# Fitting a nanobody to a helical face of a beta-lactamase

This site poses a problem of mixed chemistry: its helices set acidic and basic side chains right beside leucines, methionines and tyrosines, so a binder must cover greasy surface while accommodating the polar groups around it. The target is a Campylobacterales beta-lactamase, possibly a single domain of it, and the binder is a nanobody. All structures and outcomes here are model predictions, untested by experiment.

Target sequence: MKKVLTLLLLTASVLLAESHSTTTSALKILKETQSTATYEAFYALAQSGDLDAQALLGEMYLDGIGVSEDYAKAFKWLSNAAKKGDPQAEYLLGHMYENGLYVSADVAKAVEWYTKAAQGGDIMAQYSLALIYKEGKGNVAKDMQKAFKWLKMVERDKDTLIKTAMK

Starting nanobody: EVQLVESGGGLVQPGGSLRLSCAASGRTISTYAVGWFRQAPGQEREFVALIIGREVLTDYSDSAKGRFTISRDNAKNTVYLQMNSLKPEDTGVYFCAAITVSGDREVYWGQGTQVTVSS

Predicted complex (target, then binder):
């Protein structure tokens, strides 16, 4: 009863939010309440094997959104989803290897994971690869041909995103 | 999946500033490209600013460059648009949109927040 009523009030508040000129307090309540309910729902989905939920839960631990930041838990969830081909998890796992989050930094391994995500159309992974190849980083040498290739894909797909939203 | 709520609009004098917020729920905002778009009465919706990913890949319309700054706070699951040096032609309803960055391009819109620049 209370949880169902709270959820209904939360959804009604979201629908009405733009009718009020001062929404700062309402947004704060929505963020706090939504994070709690959303964590429990995403955790259940992730436990059931939903790859999108596993990737999202991993990102929540990576960035401390709705939960305290925890790189070990982020790595666990992201590794599981990335090994099963989830593009978001592939990108985020690459990010962890590039920056040595929980694991020792290994830019060559980051490039392996980023390349999988980028070939699947992930613009964030394409951009990360372009930056890595433009300057060289860690155990990955500079390669301007690859950097230019990935930059062209970034620009093409960025323009497509904007045009899609405007239709 | 993702739900967006805009806030921070209002009435402001020319030369003034506003900060718009786009609070996300349901999904982590950093998994999307997030854009600000605006629509004046009788006009088509137009692009204002875009932010993609963790590395802060940004883009701006010509009218926004130098005056507006898009940013993201992952801990608050929120994207901001800082609007400085506002002009009457900036008047309109400002929408945020979350756009999937891989696979099928799906767009999730907020309901918009009114910005009015008037002396």
């Amino acid at each position: 009863m209370k949880k169902v009523l709270t959820l209904l009030l939360l959804t009604a508040s979201v629908l009405l939010a733009e009718s009020h000129s001062t929404t700062t307090s309402a947004l704060k309540i929505l963020k706090e309440t939504q994070s709690t309910a959303t964590y429990e729902a995403f955790y259940a989905l992730a436990q059931s094997g939903d790859l999108d939920a596993q990737a999202l839960l991993g990102e929540m631990y990576l960035d401390g959104i709705g939960v305290s930041e925890d790189y070990a838990k982020a790595f666990k969830w992201l590794s599981n989803a990335a090994k099963k081909g989830d593009p978001q998890a592939e990108y985020l796992l690459g990010h962890m290897y590039e920056n040595g989050l929980y694991v020792s930094a290994d830019v060559a391994k980051a490039v392996e994971w980023y390349t999988k995500a980028a070939q699947g159309g992930d613009i964030m992974a394409q951009y990360s690869l372009a930056l890595i190849y433009k300057e060289g980083k860690g155990n990955v040498a500079k390669d301007m041909q690859k950097a230019f290739k990935w930059l062209k894909m970034v620009e093409r797909d960025k323009d497509t995103l904007i045009k899609t939203a405007m239709k | 999946e993702v739900q967006l709520v805009e806030s921070g609009g209002g009435l402001v004098q020319p030369g003034g500033s506003l900060r718009l917020s786009c609070a996300a729920s349901g999904r982590t905002i950093s998994t999307y490209a997030v854009g600000w778009f605006r629509q004046a009465p009788g006009q088509e919706r137009e692009f204002v600013a875009l932010i993609i990913g963790r590395e802060v890949l940004t883009d701006y319309s010509d009218s926004a460059k130098g005056r507006f700054t898009i940013s993201r706070d992952n801990a608050k699951n929120t994207v901001y648009l800082q609007m400085n040096s506002l002009k009457p032609e900036d008047t309109g309803v400002y929408f945020c949109a979350a756009i999937t960055v891989s696979g099928d391009r799906e767009v999730y819109w907020g309901q918009g927040t009114q910005v009015t620049v008037s002396s």

Numbering is sequential along each chain, with no antibody scheme. Each variant is built on and compared with the baseline, the best design so far. All mutations are in the binder.

## CDR2 and its neighboring loops

L50Y + G103W makes the modelled interaction much weaker. Binder L50 lies against target K158 and I162, while G103 only grazes target G120. Two large aromatics may crowd the interface, but the variant has no reliable pose to show which is responsible.

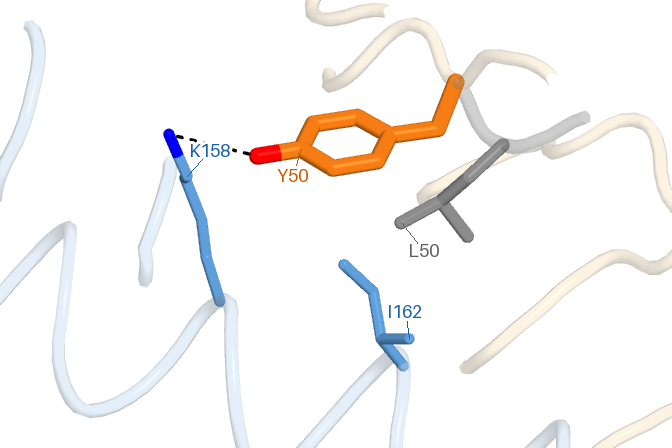
L50Y beside target K158 and I162, with the old side chain gray, the new one orange and target residues blue. Each close-up shows one of several predicted models, with close polar atoms joined by dashes; the text follows the consensus of the predictions, so the two can differ.

G26S + I52R + S102G weakens the modelled interaction, again leaving the pose uncertain. Binder I52 rests on target I123 and K158, an awkward setting for a positive charge. That is a plausible cause, though the variant also alters CDR1 and removes the CDR3 side chain touching target D122.

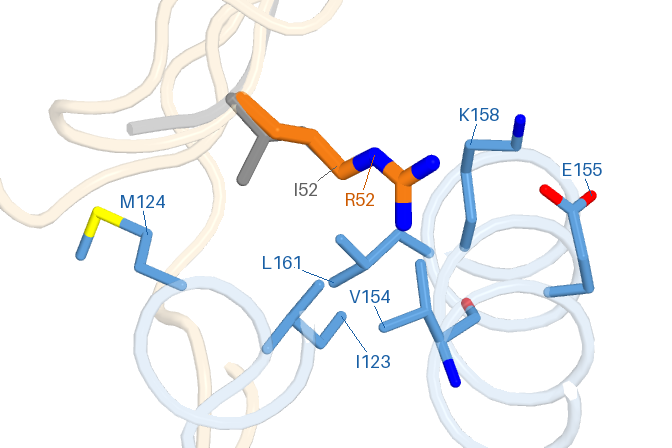
I52R laid onto the earlier pose, near target I123, M124 and K158.

With R27W + T28I + V101T, the modelled interaction gets stronger, and this becomes the baseline. The pose shifts, and CDR1 position 28 trades target E59 for L56 and I65, natural partners for isoleucine. Binder W27 has no consistent contact and T101 hardly reaches the target, so the new hydrophobic packing is a possible, unisolated explanation.

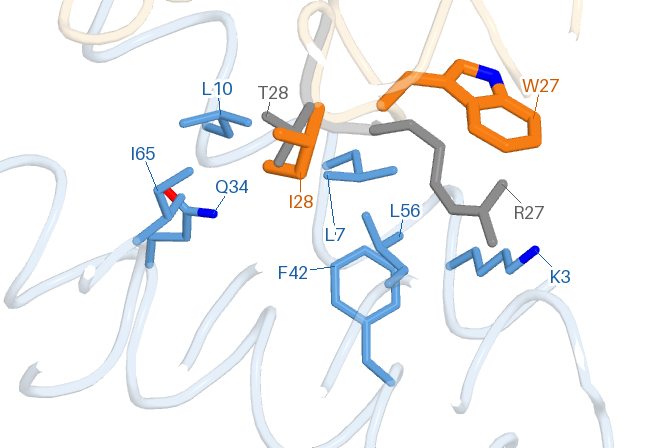
T28I and R27W near target F42, L56 and I65, with the old binder laid onto the new pose.

I28Y + L50M + R54K gives a weaker modelled interaction. Binder M50 adds contact with target L161, but Y28 loses L56. In CDR2, K54 keeps arginine's salt bridge to target D63 while giving up Y91. The lost packing may outweigh the gain.

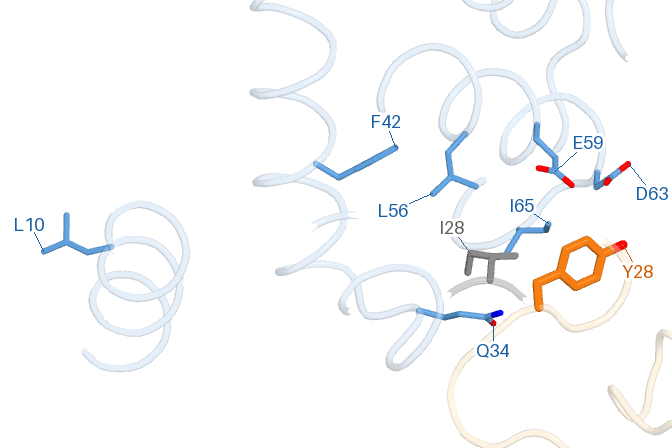
I28Y near target L56, E59 and I65.

I28A + R54Y + V107I strengthens the modelled interaction and is carried forward. Binder Y54 replaces the salt bridge with a hydrogen bond to target D63 and lies against Y91, L92 and H95, a setting suited to a ring with a polar tip. The pose shifts: A28 sits by target E59 and I65, W27 gains K31 and L56, and the S30 backbone bonds to E59. Binder I107 keeps valine's partners, T164 and A165. The three mutations share the credit.

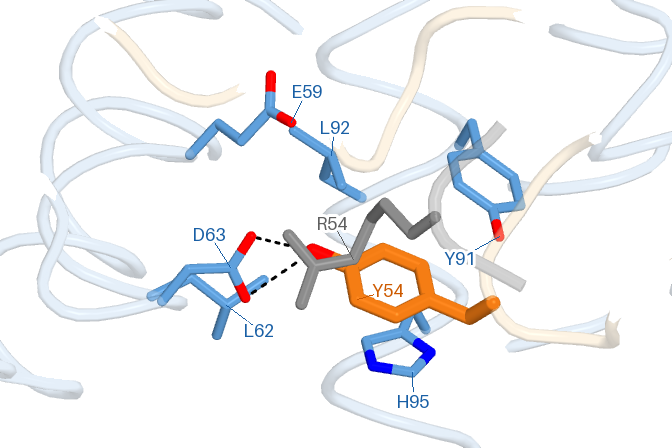
R54Y among target D63, Y91, L92 and H95.

## CDR1 and the acidic patch

The modelled interaction weakens with W27T + E106Y + Y108Q. Threonine hydrogen-bonds to target E59 but surrenders tryptophan's packing on K31, F42 and L56. The CDR3 mutations remove a salt bridge and aromatic contact with target K31, and binder S30 loses its bonds to E59. These losses probably add up.

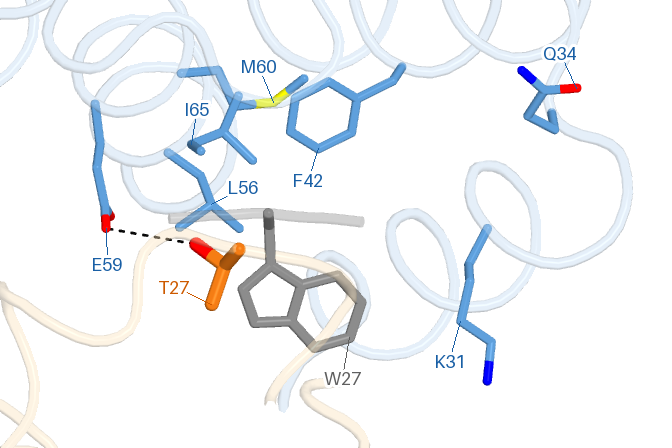
W27T near target K31, F42, L56 and E59.

S30T alone leaves the modelled interaction far weaker. The serine hydrogen-bonds to target E59 and D63, whereas threonine merely brushes M124. The pose moves, and binder A28 and the T31 backbone lose their hold on E59. Threonine retains a hydroxyl, so its extra methyl apparently disrupts the geometry these bonds require.

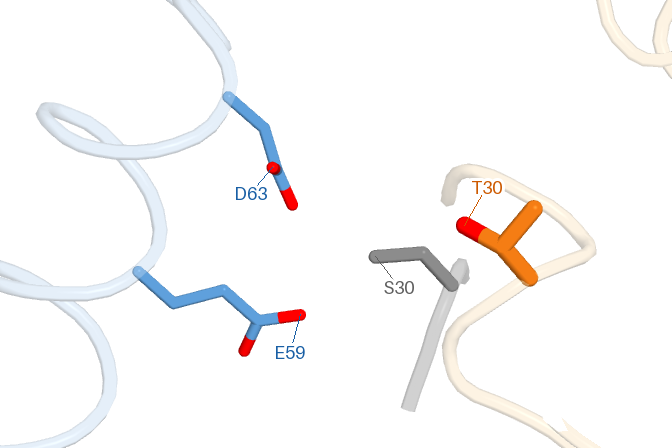
S30T beside target E59 and D63.

## CDR2 along the central helices

I52M yields a stronger modelled interaction and joins the baseline. Methionine keeps target I123 and adds M124, while the binder's Y54 backbone gains a hydrogen bond to target Y91. A flexible, unbranched, uncharged side chain seems to fit this hydrophobic spot well.

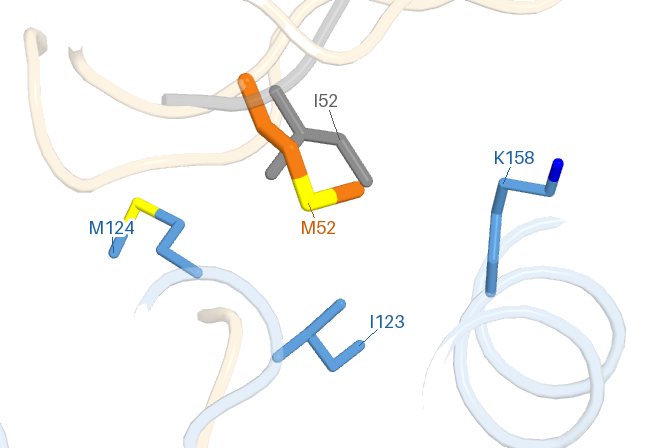
I52M near target I123, M124 and K158.

After L57G, the modelled interaction is weaker. Glycine nearly abandons target Y127, and binder E55 loses Y127 and L131 too. New contacts from binder M52 and T101 do not compensate. Leucine likely both covers the tyrosine and steadies its own loop.

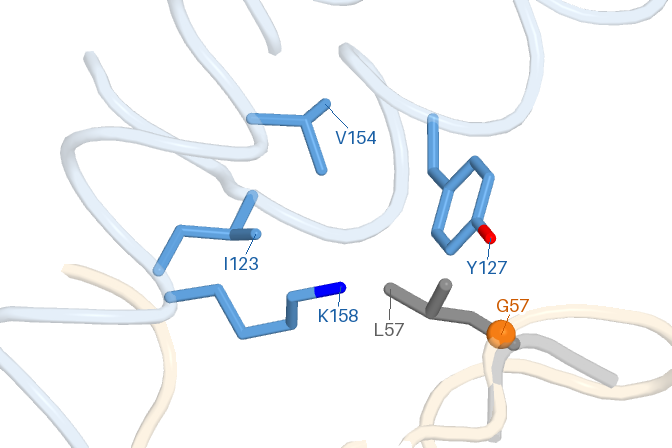
L57G near target Y127, V154 and K158.

## Across the three loops

W27R + A28T + Y54R, which restores the starting residues at these positions, weakens the modelled interaction sharply. Binder R27 puts a positive charge beside target K31, and T28 loses E59, M60 and I65. R54 recovers the salt bridge to target D63 but forfeits L62, L92 and H95. Hydrogen bonds from binder S30 and T31 to E59 also disappear, so the restored ion pair seems a poor exchange.

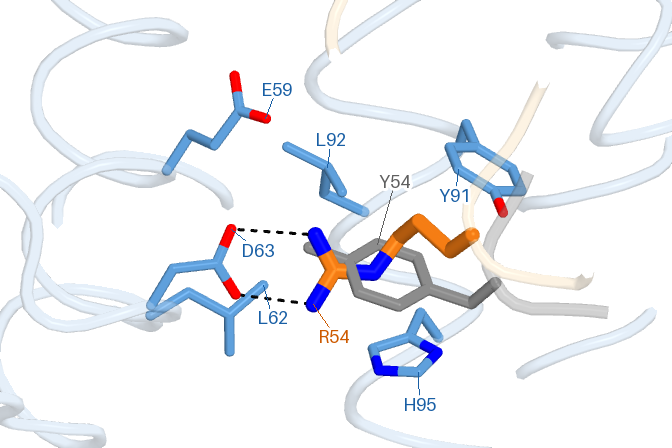
Y54R near target D63, Y91, L92 and H95.

G26S + D59A + R105Q leaves the modelled interaction essentially unchanged, and the baseline stays. Binder S26 gains target S35 and T38, and Q105 bonds to the L161 backbone. Binder A59 loses the salt bridge to target K158 but also escapes the like charge of D159. Gains and losses may cancel.

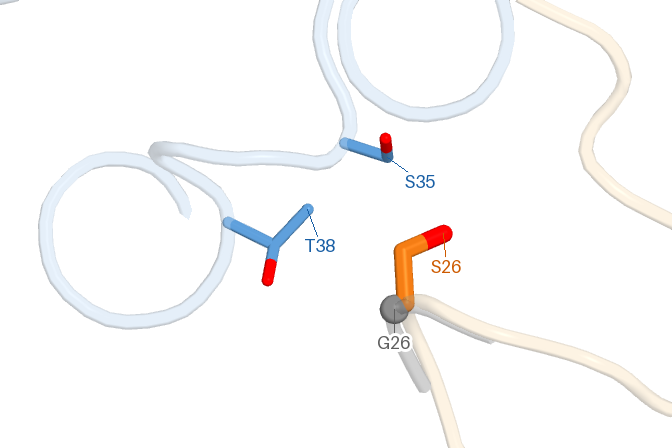
G26S beside target S35 and T38.

A weaker modelled interaction follows W27F + S102R + E106M. The smaller ring at 27 loses target K31, F42 and L56. Binder R102 leaves target D122 to bond with Q88, bringing its charge near K31, while position 106 moves from K28 to K31. Binder S30 and T31 again lose bonds to target E59, suggesting that CDR1 is unsettled.

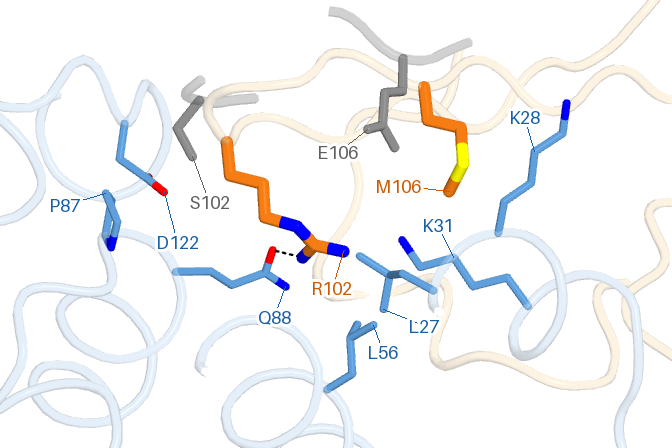
S102R and E106M near target K28, K31, Q88 and D122.

S30N + G53T + S102N makes the modelled interaction much weaker. Asparagine at 30 keeps none of serine's bonds to target E59 and D63, and binder T53 and N102 make only glancing contact. The pose shifts, loosening neighboring CDR1 contacts. The resemblance to S30T points to position 30, although the other mutations may contribute.

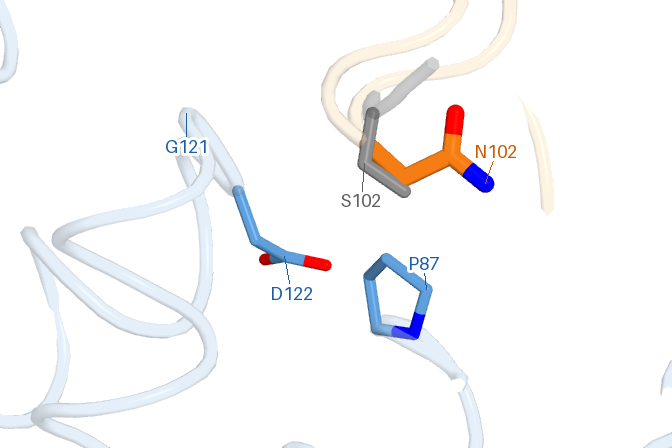
S102N near target P87, G121 and D122.

With Y32M + L57W, the modelled interaction is also far weaker. Binder W57 reaches target V154 and K158 as well as Y127, but M32 cannot make tyrosine's hydrogen bond to target K31. Binder A28 loses I65, and R105 loses L161. The wider contact at 57 is no guarantee of benefit, though neither mutation can be blamed alone.

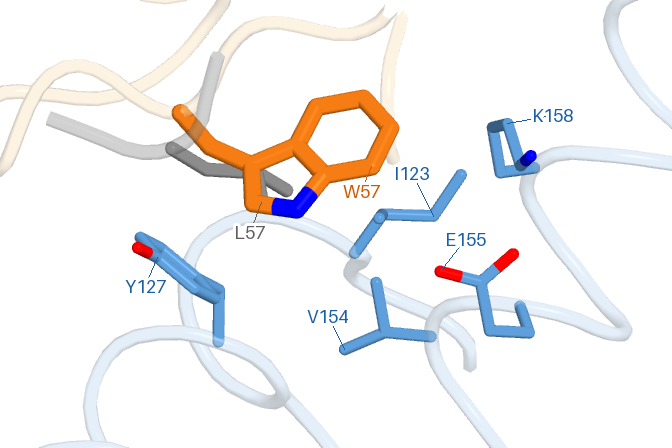
L57W near target Y127, V154 and K158.

E55D + R105Y strengthens the modelled interaction and is kept. The shorter acid in CDR2 adds a hydrogen bond to target S128 and retains Y127 and L131, though it remains near the like charge of E98. In CDR3, Y105 extends from target L161 onto T160 and T164, and binder T101 gains a hydrogen bond to D122. Either mutation, or both, could explain the gain.

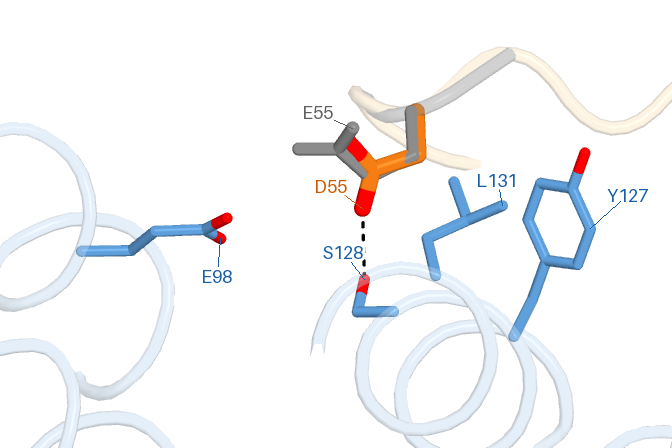
E55D near target E98, Y127, S128 and L131.

## The assembled interface

That variant is the best overall, with a confidently predicted interface and a far stronger modelled interaction than the start. It carries R27W + T28A + I52M + R54Y + E55D + V101T + R105Y + V107I.

Final nanobody: EVQLVESGGGLVQPGGSLRLSCAASGWAISTYAVGWFRQAPGQEREFVALIMGYDVLTDYSDSAKGRFTISRDNAKNTVYLQMNSLKPEDTGVYFCAAITTSGDYEIYWGQGTQVTVSS

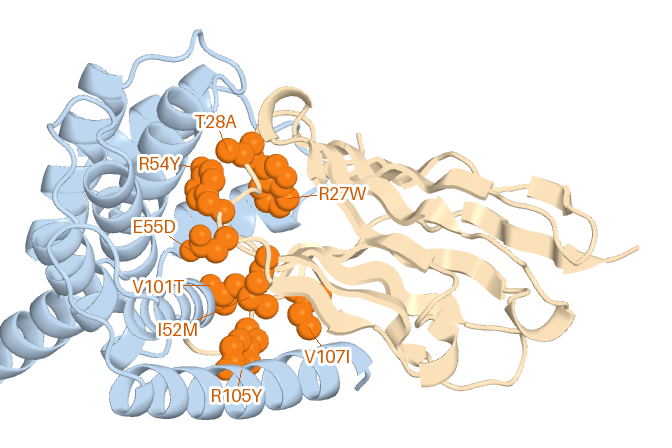
The whole final complex, with the target pale blue, the binder pale orange and side chains that differ from the start as orange spheres.

In CDR1, the predictions favor serine at 30, which together with T31 hydrogen-bonds to target E59. Around it they favor tryptophan at 27 against target K31, F42 and L56, a small alanine at 28, and Y32 bonded to K31.

In CDR2, they favor methionine at 52 on target I123 and M124, tyrosine at 54 between D63 and the Y91 helix, aspartate at 55 near S128, and leucine at 57 on Y127. Binder F37, F47, L50, I99, Y105 and I107 supply hydrophobic cover for the target's C-terminal helix.

The modelled results argue against enlarging S30 or stripping position 57 to glycine. More tentatively, since these come from combined mutations, they disfavor arginine at 27 or 52, a basic residue in place of Y54, and a bulky ring at 50. Only S30T, I52M and L57G are tested singly, making them the firmest of these predictions.